# A nanobody against the sulfur carrier protein YedF

The binder covers one face of a helix in YedF, a putative sulfur carrier protein, together with the preceding loop and neighbouring strands. This surface mixes hydrophobic side chains with exposed glutamates.

Target: MNEKKTIVPDYRLDMVGEPCPYPAVATLEAMPSLKKGEILEVVSDCPQSINNIPLDAKNYGYTVLDIQQDGPTIRYLIQK

Starting nanobody: QVQLVESGGGLVQAGGSLRLSCAASGSISSINLMGWYRQAPGKQRELVAAIDSGGRPYYADSVKGRFTISRDNAKNTVYLQMNSLKPGDTAVYYCNLFDILGFTYVHYWGQGTQVTVSS

In silico complex, binder last:
């Protein structure tokens, strides 16, 4: 039996086409609006976001639940 | 609903300095970035510098150490101090406001100001 973990985000922040540092800054500005336990999906094609978004989440006490890269597109699931 | 007015462009010799200003008016959320993009003839527009409402700056690698961005929140005005200018900095410079509204965002653009750096 294959167990597939499906995480359904509460909100989505689509930052495809935005240069660094915009995806990371927008993520930090959006996270205070979430209630505890809510999940934000962030989508970025800024290469530096792979370093910046997870580091910011760790520093602010948020949980990175998933990171999936599909070509230039990177999807983050971040829990408050 | 937001207007951006740039000033301070012009012609300068290489090694010189210019200071750009951009005043924003209208309905602006407290969560935003202001900044500068530039576009040279035949090239794509590129981010030069940005600064968030808390004053944290970002610079493109090509301008680090030469350009300084700052903002005056009381006047909703962003400044770009451009030192050690090079001919490669020649471009139309556009003021940009990146306004974040919950989980969406809007870009606002100024009309552009020409910066020309002669050798």
């Amino acid at each position: 039996m294959n167990e597939k973990k499906t995480i359904v985000p509460d909100y989505r922040l689509d930052m495809v086409g935005e240069p660094c540092p915009y995806p990371a800054v927008a993520t930090l500005e959006a996270m205070p609006s979430l209630k505890k336990g809510e999940i934000l999906e962030v989508v970025s094609d800024c290469p530096q976001s792979i370093n910046n978004i997870p580091l910011d989440a760790k520093n602010y006490g948020y949980t990175v639940l998933d990171i999936q890269q599909d070509g230039p597109t990177i999807r983050y699931l971040i829990q408050k | 609903q937001v207007q951006l007015v740039e000033s301070g462009g012009g012609l300068v010799q290489a090694g010189g300095s210019l200071r750009l200003s951009c005043a924003a008016s209208g309905s602006i959320s407290s969560i935003n970035l202001m900044g500068w993009y530039r576009q040279a003839p035949g090239k794509q527009r590129e981010l030069v510098a940005a600064i968030d409402s808390g004053g944290r700056p970002y610079y493109a690698d090509s301008v680090k150490g030469r350009f300084t961005i700052s903002r005056d929140n009381a006047k909703n005005t962003v400044y770009l101090q451009m030192n050690s200018l090079k001919p490669g900095d020649t471009a139309v410079y556009y003021c940009n406001l990146f306004d974040i509204l919950g989980f969406t965002y809007v870009h606002y653009w100024g009309q552009g100001t020409q910066v020309t750096v002669s050798s």

Numbering runs sequentially along each chain, not by an antibody scheme. All structures and binding effects are computed, not measured. Each round mutates the parent, the best nanobody so far.

## The helix face and CDR3

Round 1. Are leucine 33 to isoleucine (CDR1) and phenylalanine 98 to methionine (CDR3) together expected to raise or lower affinity?

Result: They are expected to raise it, and the variant becomes the parent. Ile33 keeps the target's Val25 and adds its Tyr22. Met98 keeps the target's Met15 and Tyr22 and also reaches Glu18. Packing broadens, but neither mutation can be credited alone.

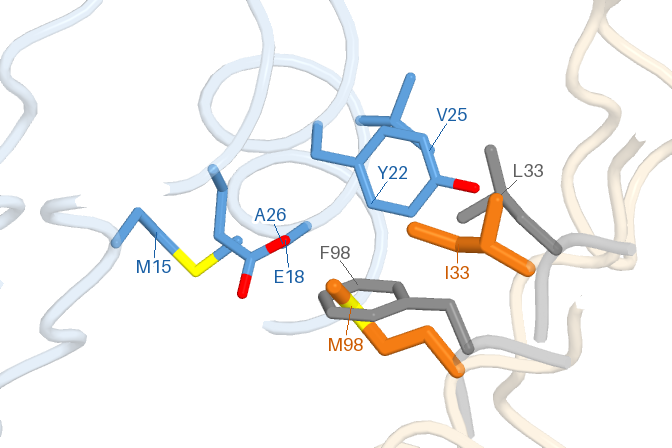
Leucine 33 to isoleucine and phenylalanine 98 to methionine (old side chains gray, new orange) beside target Met15, Tyr22 and Val25 (blue). Each close-up shows one of several predicted models, with close polar atoms joined by dashes; the text counts only contacts that most of the models share.

Round 2. True or false: phenylalanine 103 to valine, in CDR3, barely changes predicted binding?

Result: True, and the parent stays. Phe103 lies against the target's Tyr11, Ala30, Leu34 and Leu40, while valine reaches only Tyr11 and Leu40. The binder's Ser53 loses its hydrogen bond to target Glu29, but Tyr105 gains contact with target Leu13, perhaps compensating.

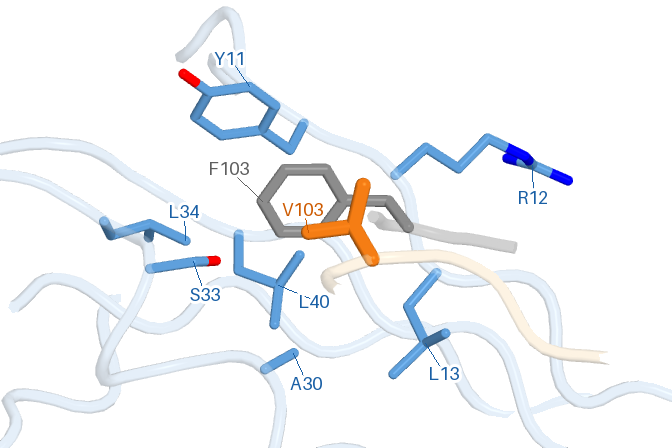
Phenylalanine 103 to valine near target Tyr11, Ala30, Leu34 and Leu40.

Round 3. How does the methionine 98 to valine variant compare with the parent?

Result: It is predicted to bind more weakly and is dropped. Valine keeps the target's Tyr22 but loses Met15 and Glu18, and the binder's Tyr105 loses its hydrogen bond to the target's Asp14 backbone. A short, branched side chain probably cannot span this space.

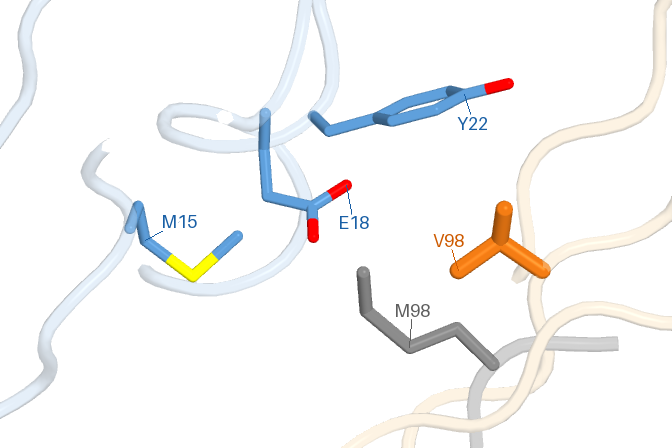
Methionine 98 to valine near target Met15, Glu18 and Tyr22.

## CDR2 and the rim

Round 4. Is arginine 56 to alanine, in CDR2, expected to strengthen or weaken binding?

Result: Neither is expected, so the parent stays. Arginine only grazes the target's Leu28 and Asp56, and alanine makes no lasting contact, suggesting there is little to lose.

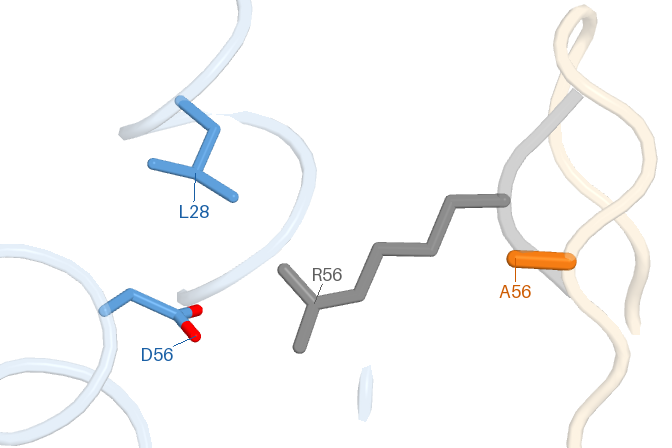
Arginine 56 to alanine near target Leu28 and Asp56.

Round 5. True or false: tyrosine 58 to tryptophan, in CDR2, leaves predicted affinity about the same?

Result: True, and tyrosine is kept. It rests on the target's Pro21. The larger ring also touches the target's Cys20, without evident benefit.

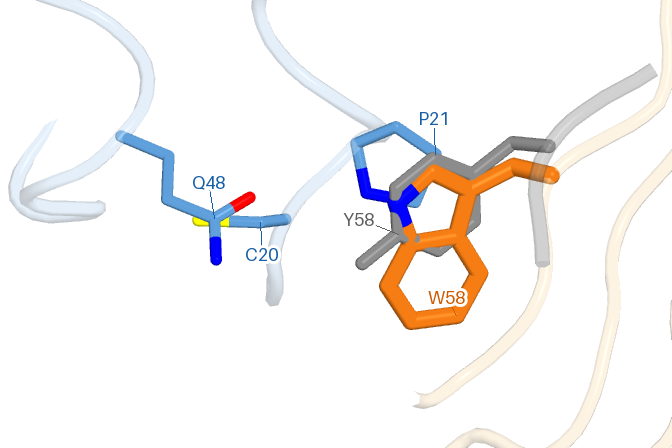
Tyrosine 58 to tryptophan near target Cys20 and Pro21.

Round 6. How does a variant combining glycine 54 to arginine (CDR2) with phenylalanine 103 to valine bind?

Result: It is predicted to bind much as the parent does and is not adopted. Where glycine has no steady contact, arginine forms a salt bridge with the target's Glu29. Valine again gives up the target's Ala30 and Leu34. Since valine alone is also neutral, the bridge seems to add little.

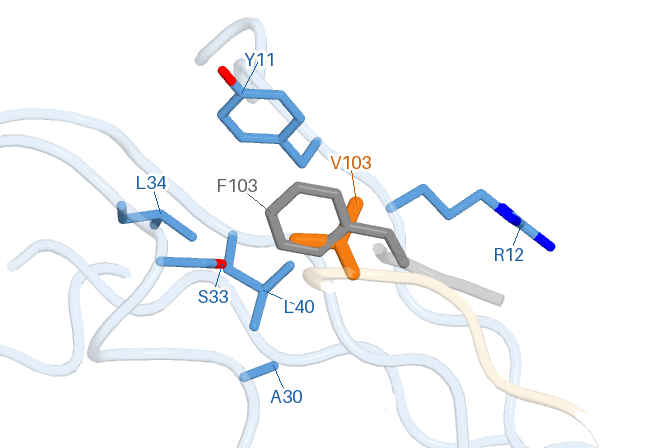
Phenylalanine 103 to valine near target Tyr11 and Leu40.

Round 7. Is tyrosine 58 to phenylalanine expected to enhance or reduce affinity?

Result: It is expected to do neither, and the parent stands. Both rings lie on the target's Pro21, so the hydroxyl appears dispensable.

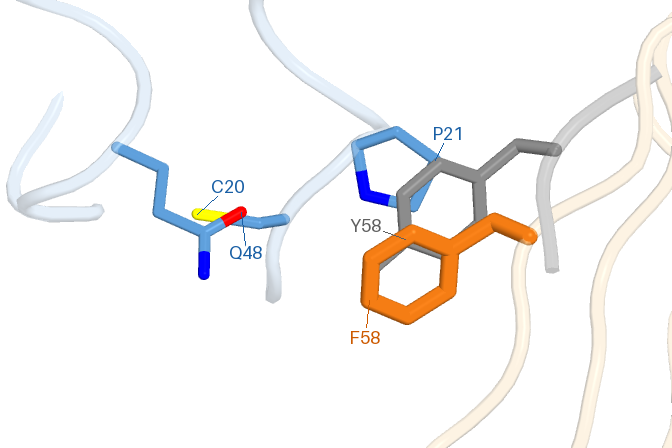
Tyrosine 58 to phenylalanine near target Cys20 and Pro21.

## Along the target's helix

Round 8. True or false: isoleucine 33 to leucine with asparagine 96 to alanine (CDR3) has little effect on predicted binding?

Result: False; predicted binding deteriorates sharply, and the pair is dropped. In the parent, Ile33 meets the target's Tyr22 and Val25, and Asn96 brushes Tyr22. The variant cannot be placed reliably on the target. Both mutations may disturb the fit around Tyr22, but their effects cannot be separated.

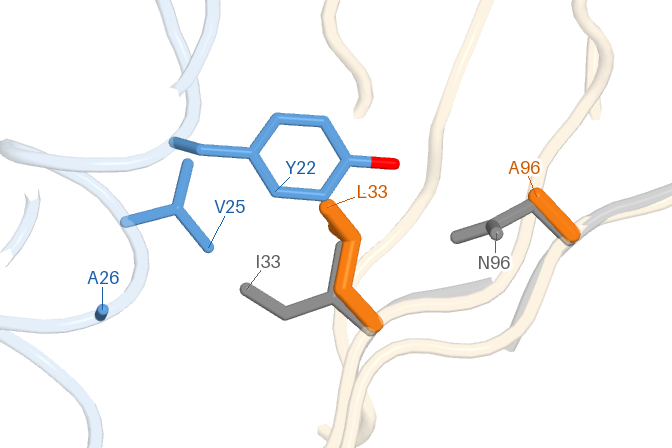
Isoleucine 33 to leucine and asparagine 96 to alanine, laid onto the parent's pose near target Tyr22 and Val25.

Round 9. How does isoleucine 100 to lysine, in CDR3, affect binding?

Result: The variant is predicted to bind far more weakly and is discarded. Isoleucine sits against the target's Ala26 and Glu29, whereas lysine yields no dependable binding pose. Despite the nearby glutamate, this spot probably needs a hydrophobic group, since burying a charge is costly.

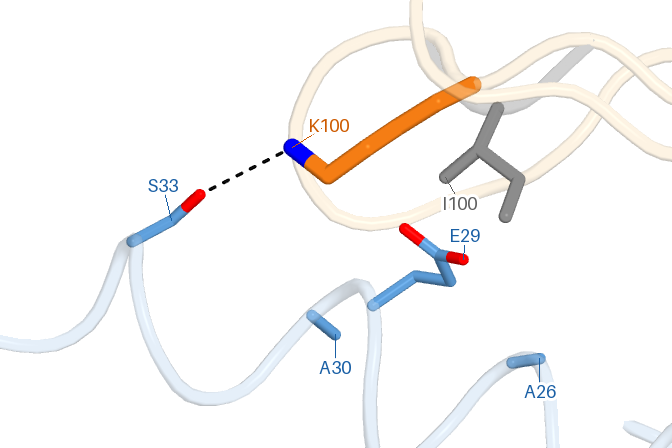
Isoleucine 100 to lysine near target Ala26, Glu29 and Ala30.

Round 10. Is glycine 54 to alanine expected to help or hinder binding?

Result: Neither is expected, and glycine stays. Neither residue touches the target consistently, so the added methyl group presumably has nothing to act on.

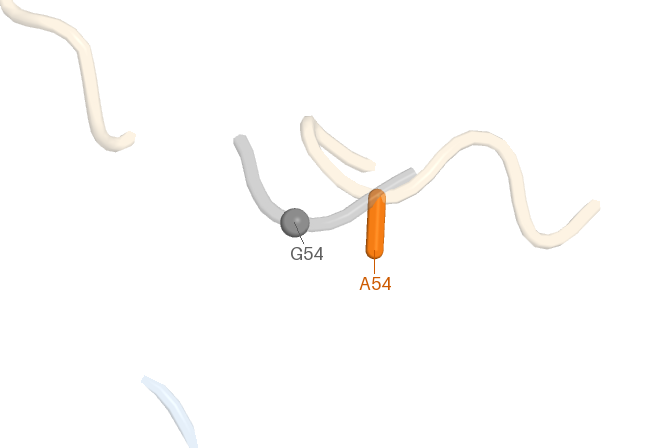
Glycine 54 to alanine, with no target residue close enough to draw.

Round 11. True or false: isoleucine 100 to leucine hardly alters predicted affinity?

Result: False; predicted binding improves, giving a new parent. The side chain stays against the target's Glu29 but shifts from Ala26 to Ala30. Leucine is similarly hydrophobic but branches farther from the backbone, which may fit the helix better.

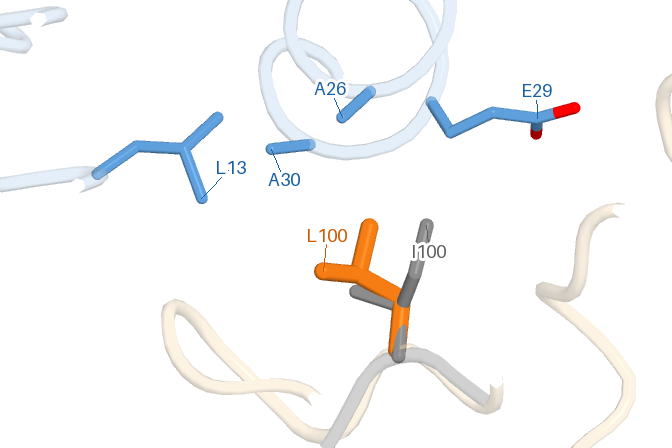
Isoleucine 100 to leucine near target Ala26, Glu29 and Ala30.

## The hydrophobic patch and the target's loop

Round 12. How does phenylalanine 103 to methionine compare with the parent?

Result: Predicted binding is weaker, so phenylalanine stays. Methionine keeps the target's Tyr11 and Ala30 but loses Leu34 and Leu40. A flexible chain probably covers this patch less well than the ring, despite new contacts elsewhere.

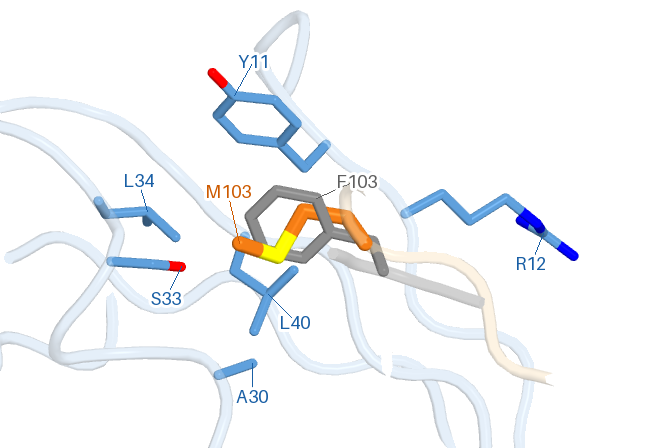
Phenylalanine 103 to methionine near target Tyr11, Ala30, Leu34 and Leu40.

Round 13. Is phenylalanine 103 to histidine expected to raise or lower affinity?

Result: It is expected to lower it greatly and is rejected. Phenylalanine's contacts with the target's Tyr11, Ala30, Leu34 and Leu40 give way to an uncertain pose. Histidine is aromatic too, but its polar nitrogens likely suit this greasy patch poorly.

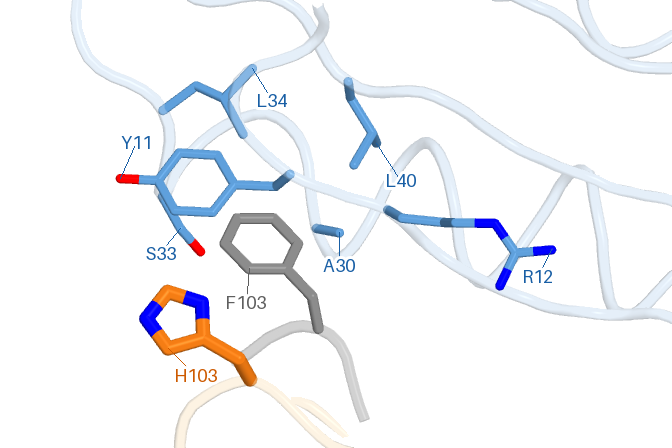
Phenylalanine 103 to histidine, laid onto the parent's pose near target Tyr11, Leu34 and Leu40.

Round 14. True or false: tyrosine 58 to phenylalanine changes predicted binding very little in the Leu100 parent?

Result: True, and the parent is unchanged. The ring keeps the target's Pro21 and trades Cys20 for Val25, apparently an even exchange.

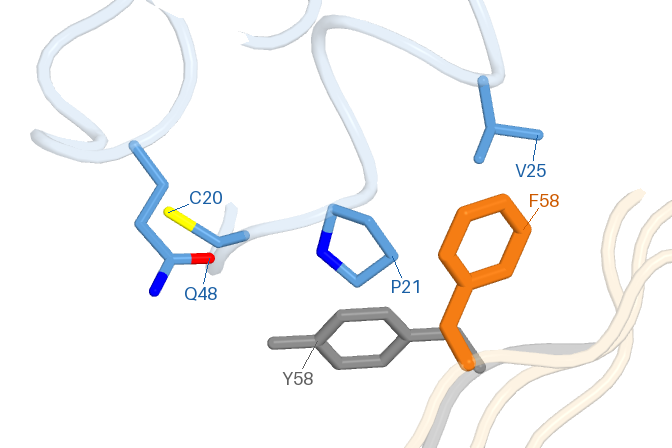
Tyrosine 58 to phenylalanine near target Cys20, Pro21 and Val25.

Round 15. How does the CDR3 variant tyrosine 105 to arginine bind?

Result: It is predicted to bind more weakly and is set aside. Tyrosine lies along the target's Met15 and Glu18, hydrogen bonding to Glu18 and the Asp14 backbone. Arginine preserves the packing and backbone bond, forms a salt bridge with Glu18 and also bonds to the Val16 backbone. These contacts do not explain the loss, though the rigid ring may matter.

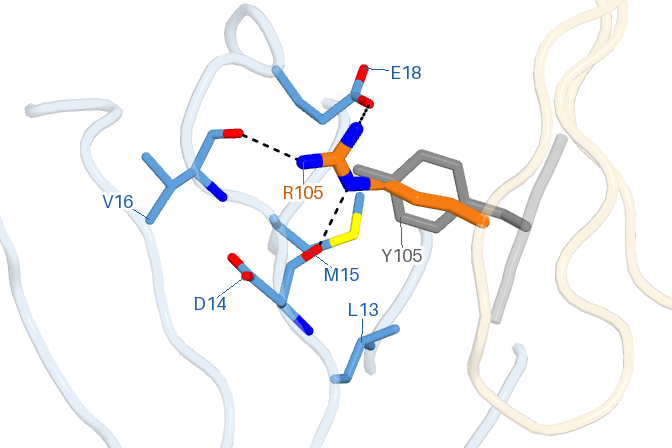
Tyrosine 105 to arginine near target Asp14, Met15, Val16 and Glu18.

Round 16. Are isoleucine 31 to alanine (CDR1) and tyrosine 58 to phenylalanine together expected to strengthen or weaken binding?

Result: They are expected to strengthen it, and both are carried forward. Ala31 still touches the target's Glu29, Phe58 again swaps the target's Cys20 for Val25, and the binder's Ile33 gains target Ala26. Phe58 alone is neutral in this parent, which points to Ala31 or the combination. Less bulk may let CDR1 settle closer.

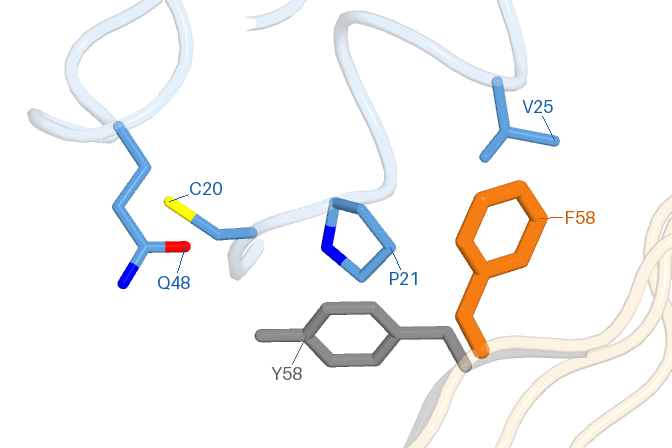
Tyrosine 58 to phenylalanine beside target Pro21 and Val25.

Round 17. True or false: histidine 107 to asparagine, in CDR3, makes little difference to predicted affinity?

Result: False; predicted binding improves, and this becomes the parent. Asparagine keeps the hydrogen bond to the target's Glu18 but gives up histidine's packing against Glu18 and Tyr22. The binder's Asn96 now hydrogen bonds to Tyr22, Met98 contacts Glu18, and Leu100 reaches target Ala26. The smaller residue may let its neighbours seat better.

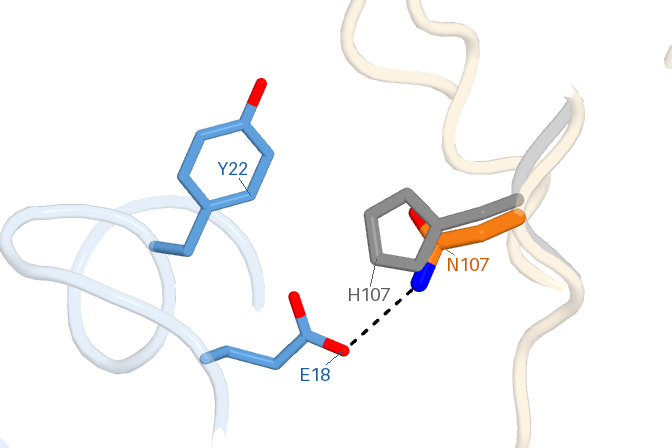
Histidine 107 to asparagine near target Glu18 and Tyr22.

Round 18. How does phenylalanine 103 to valine affect binding in this parent?

Result: The variant is predicted to bind more weakly and is dropped. Phenylalanine now also touches the target's Ser33, while valine again keeps only Tyr11 and Leu40. This mutation is neutral in round 2, so the ring's value seems to depend on the surrounding interface.

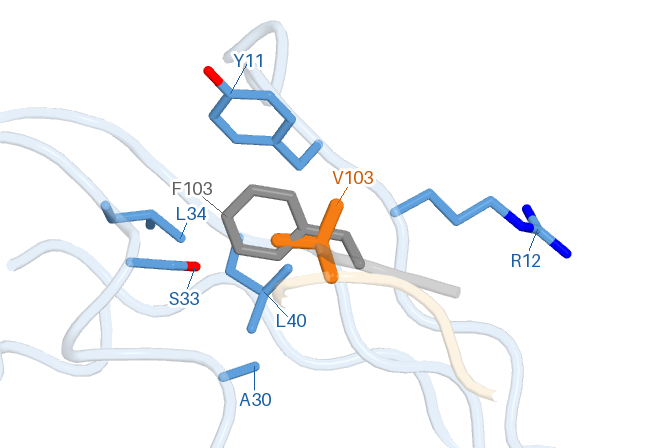
Phenylalanine 103 to valine near target Tyr11, Ala30, Ser33, Leu34 and Leu40.

## What this target wants

The best design comes from round 17 and carries Ala31, Ile33, Phe58, Met98, Leu100 and Asn107. It is predicted to bind far better than the start, with a confidently modelled interface.

Final nanobody: QVQLVESGGGLVQAGGSLRLSCAASGSISSANIMGWYRQAPGKQRELVAAIDSGGRPFYADSVKGRFTISRDNAKNTVYLQMNSLKPGDTAVYYCNLMDLLGFTYVNYWGQGTQVTVSS

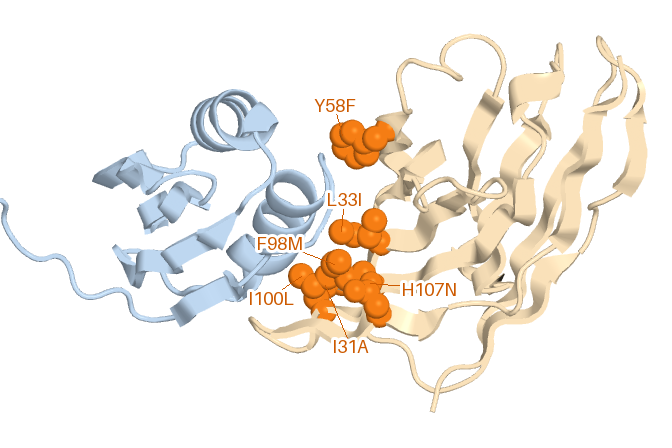
The final complex, with the target pale blue, the binder pale orange and side chains that differ from the start as orange spheres.

The predictions favor an interface carried largely by CDR3: phenylalanine at 103 on the hydrophobic patch, leucine at 100 against the helix, and a long nonpolar residue at 98 between the target's Met15 and Tyr22. Along the target's loop, they favor tyrosine at 105 and a small hydrogen-bonding residue at 107, both engaging Glu18.

Around the target's Tyr22, they support keeping the binder's Ile33 and Asn96. Alanine at 31 also looks useful, though none of these is tested alone. Binder position 58 accepts any of the aromatic rings tried, and 54 and 56 appear tolerant.

The predictions argue against charge at 100, histidine or methionine at 103, and valine at 98 or, in the refined interface, at 103. Nor do they reward chasing the target's glutamates: none of the positive charges introduced near them improves predicted binding.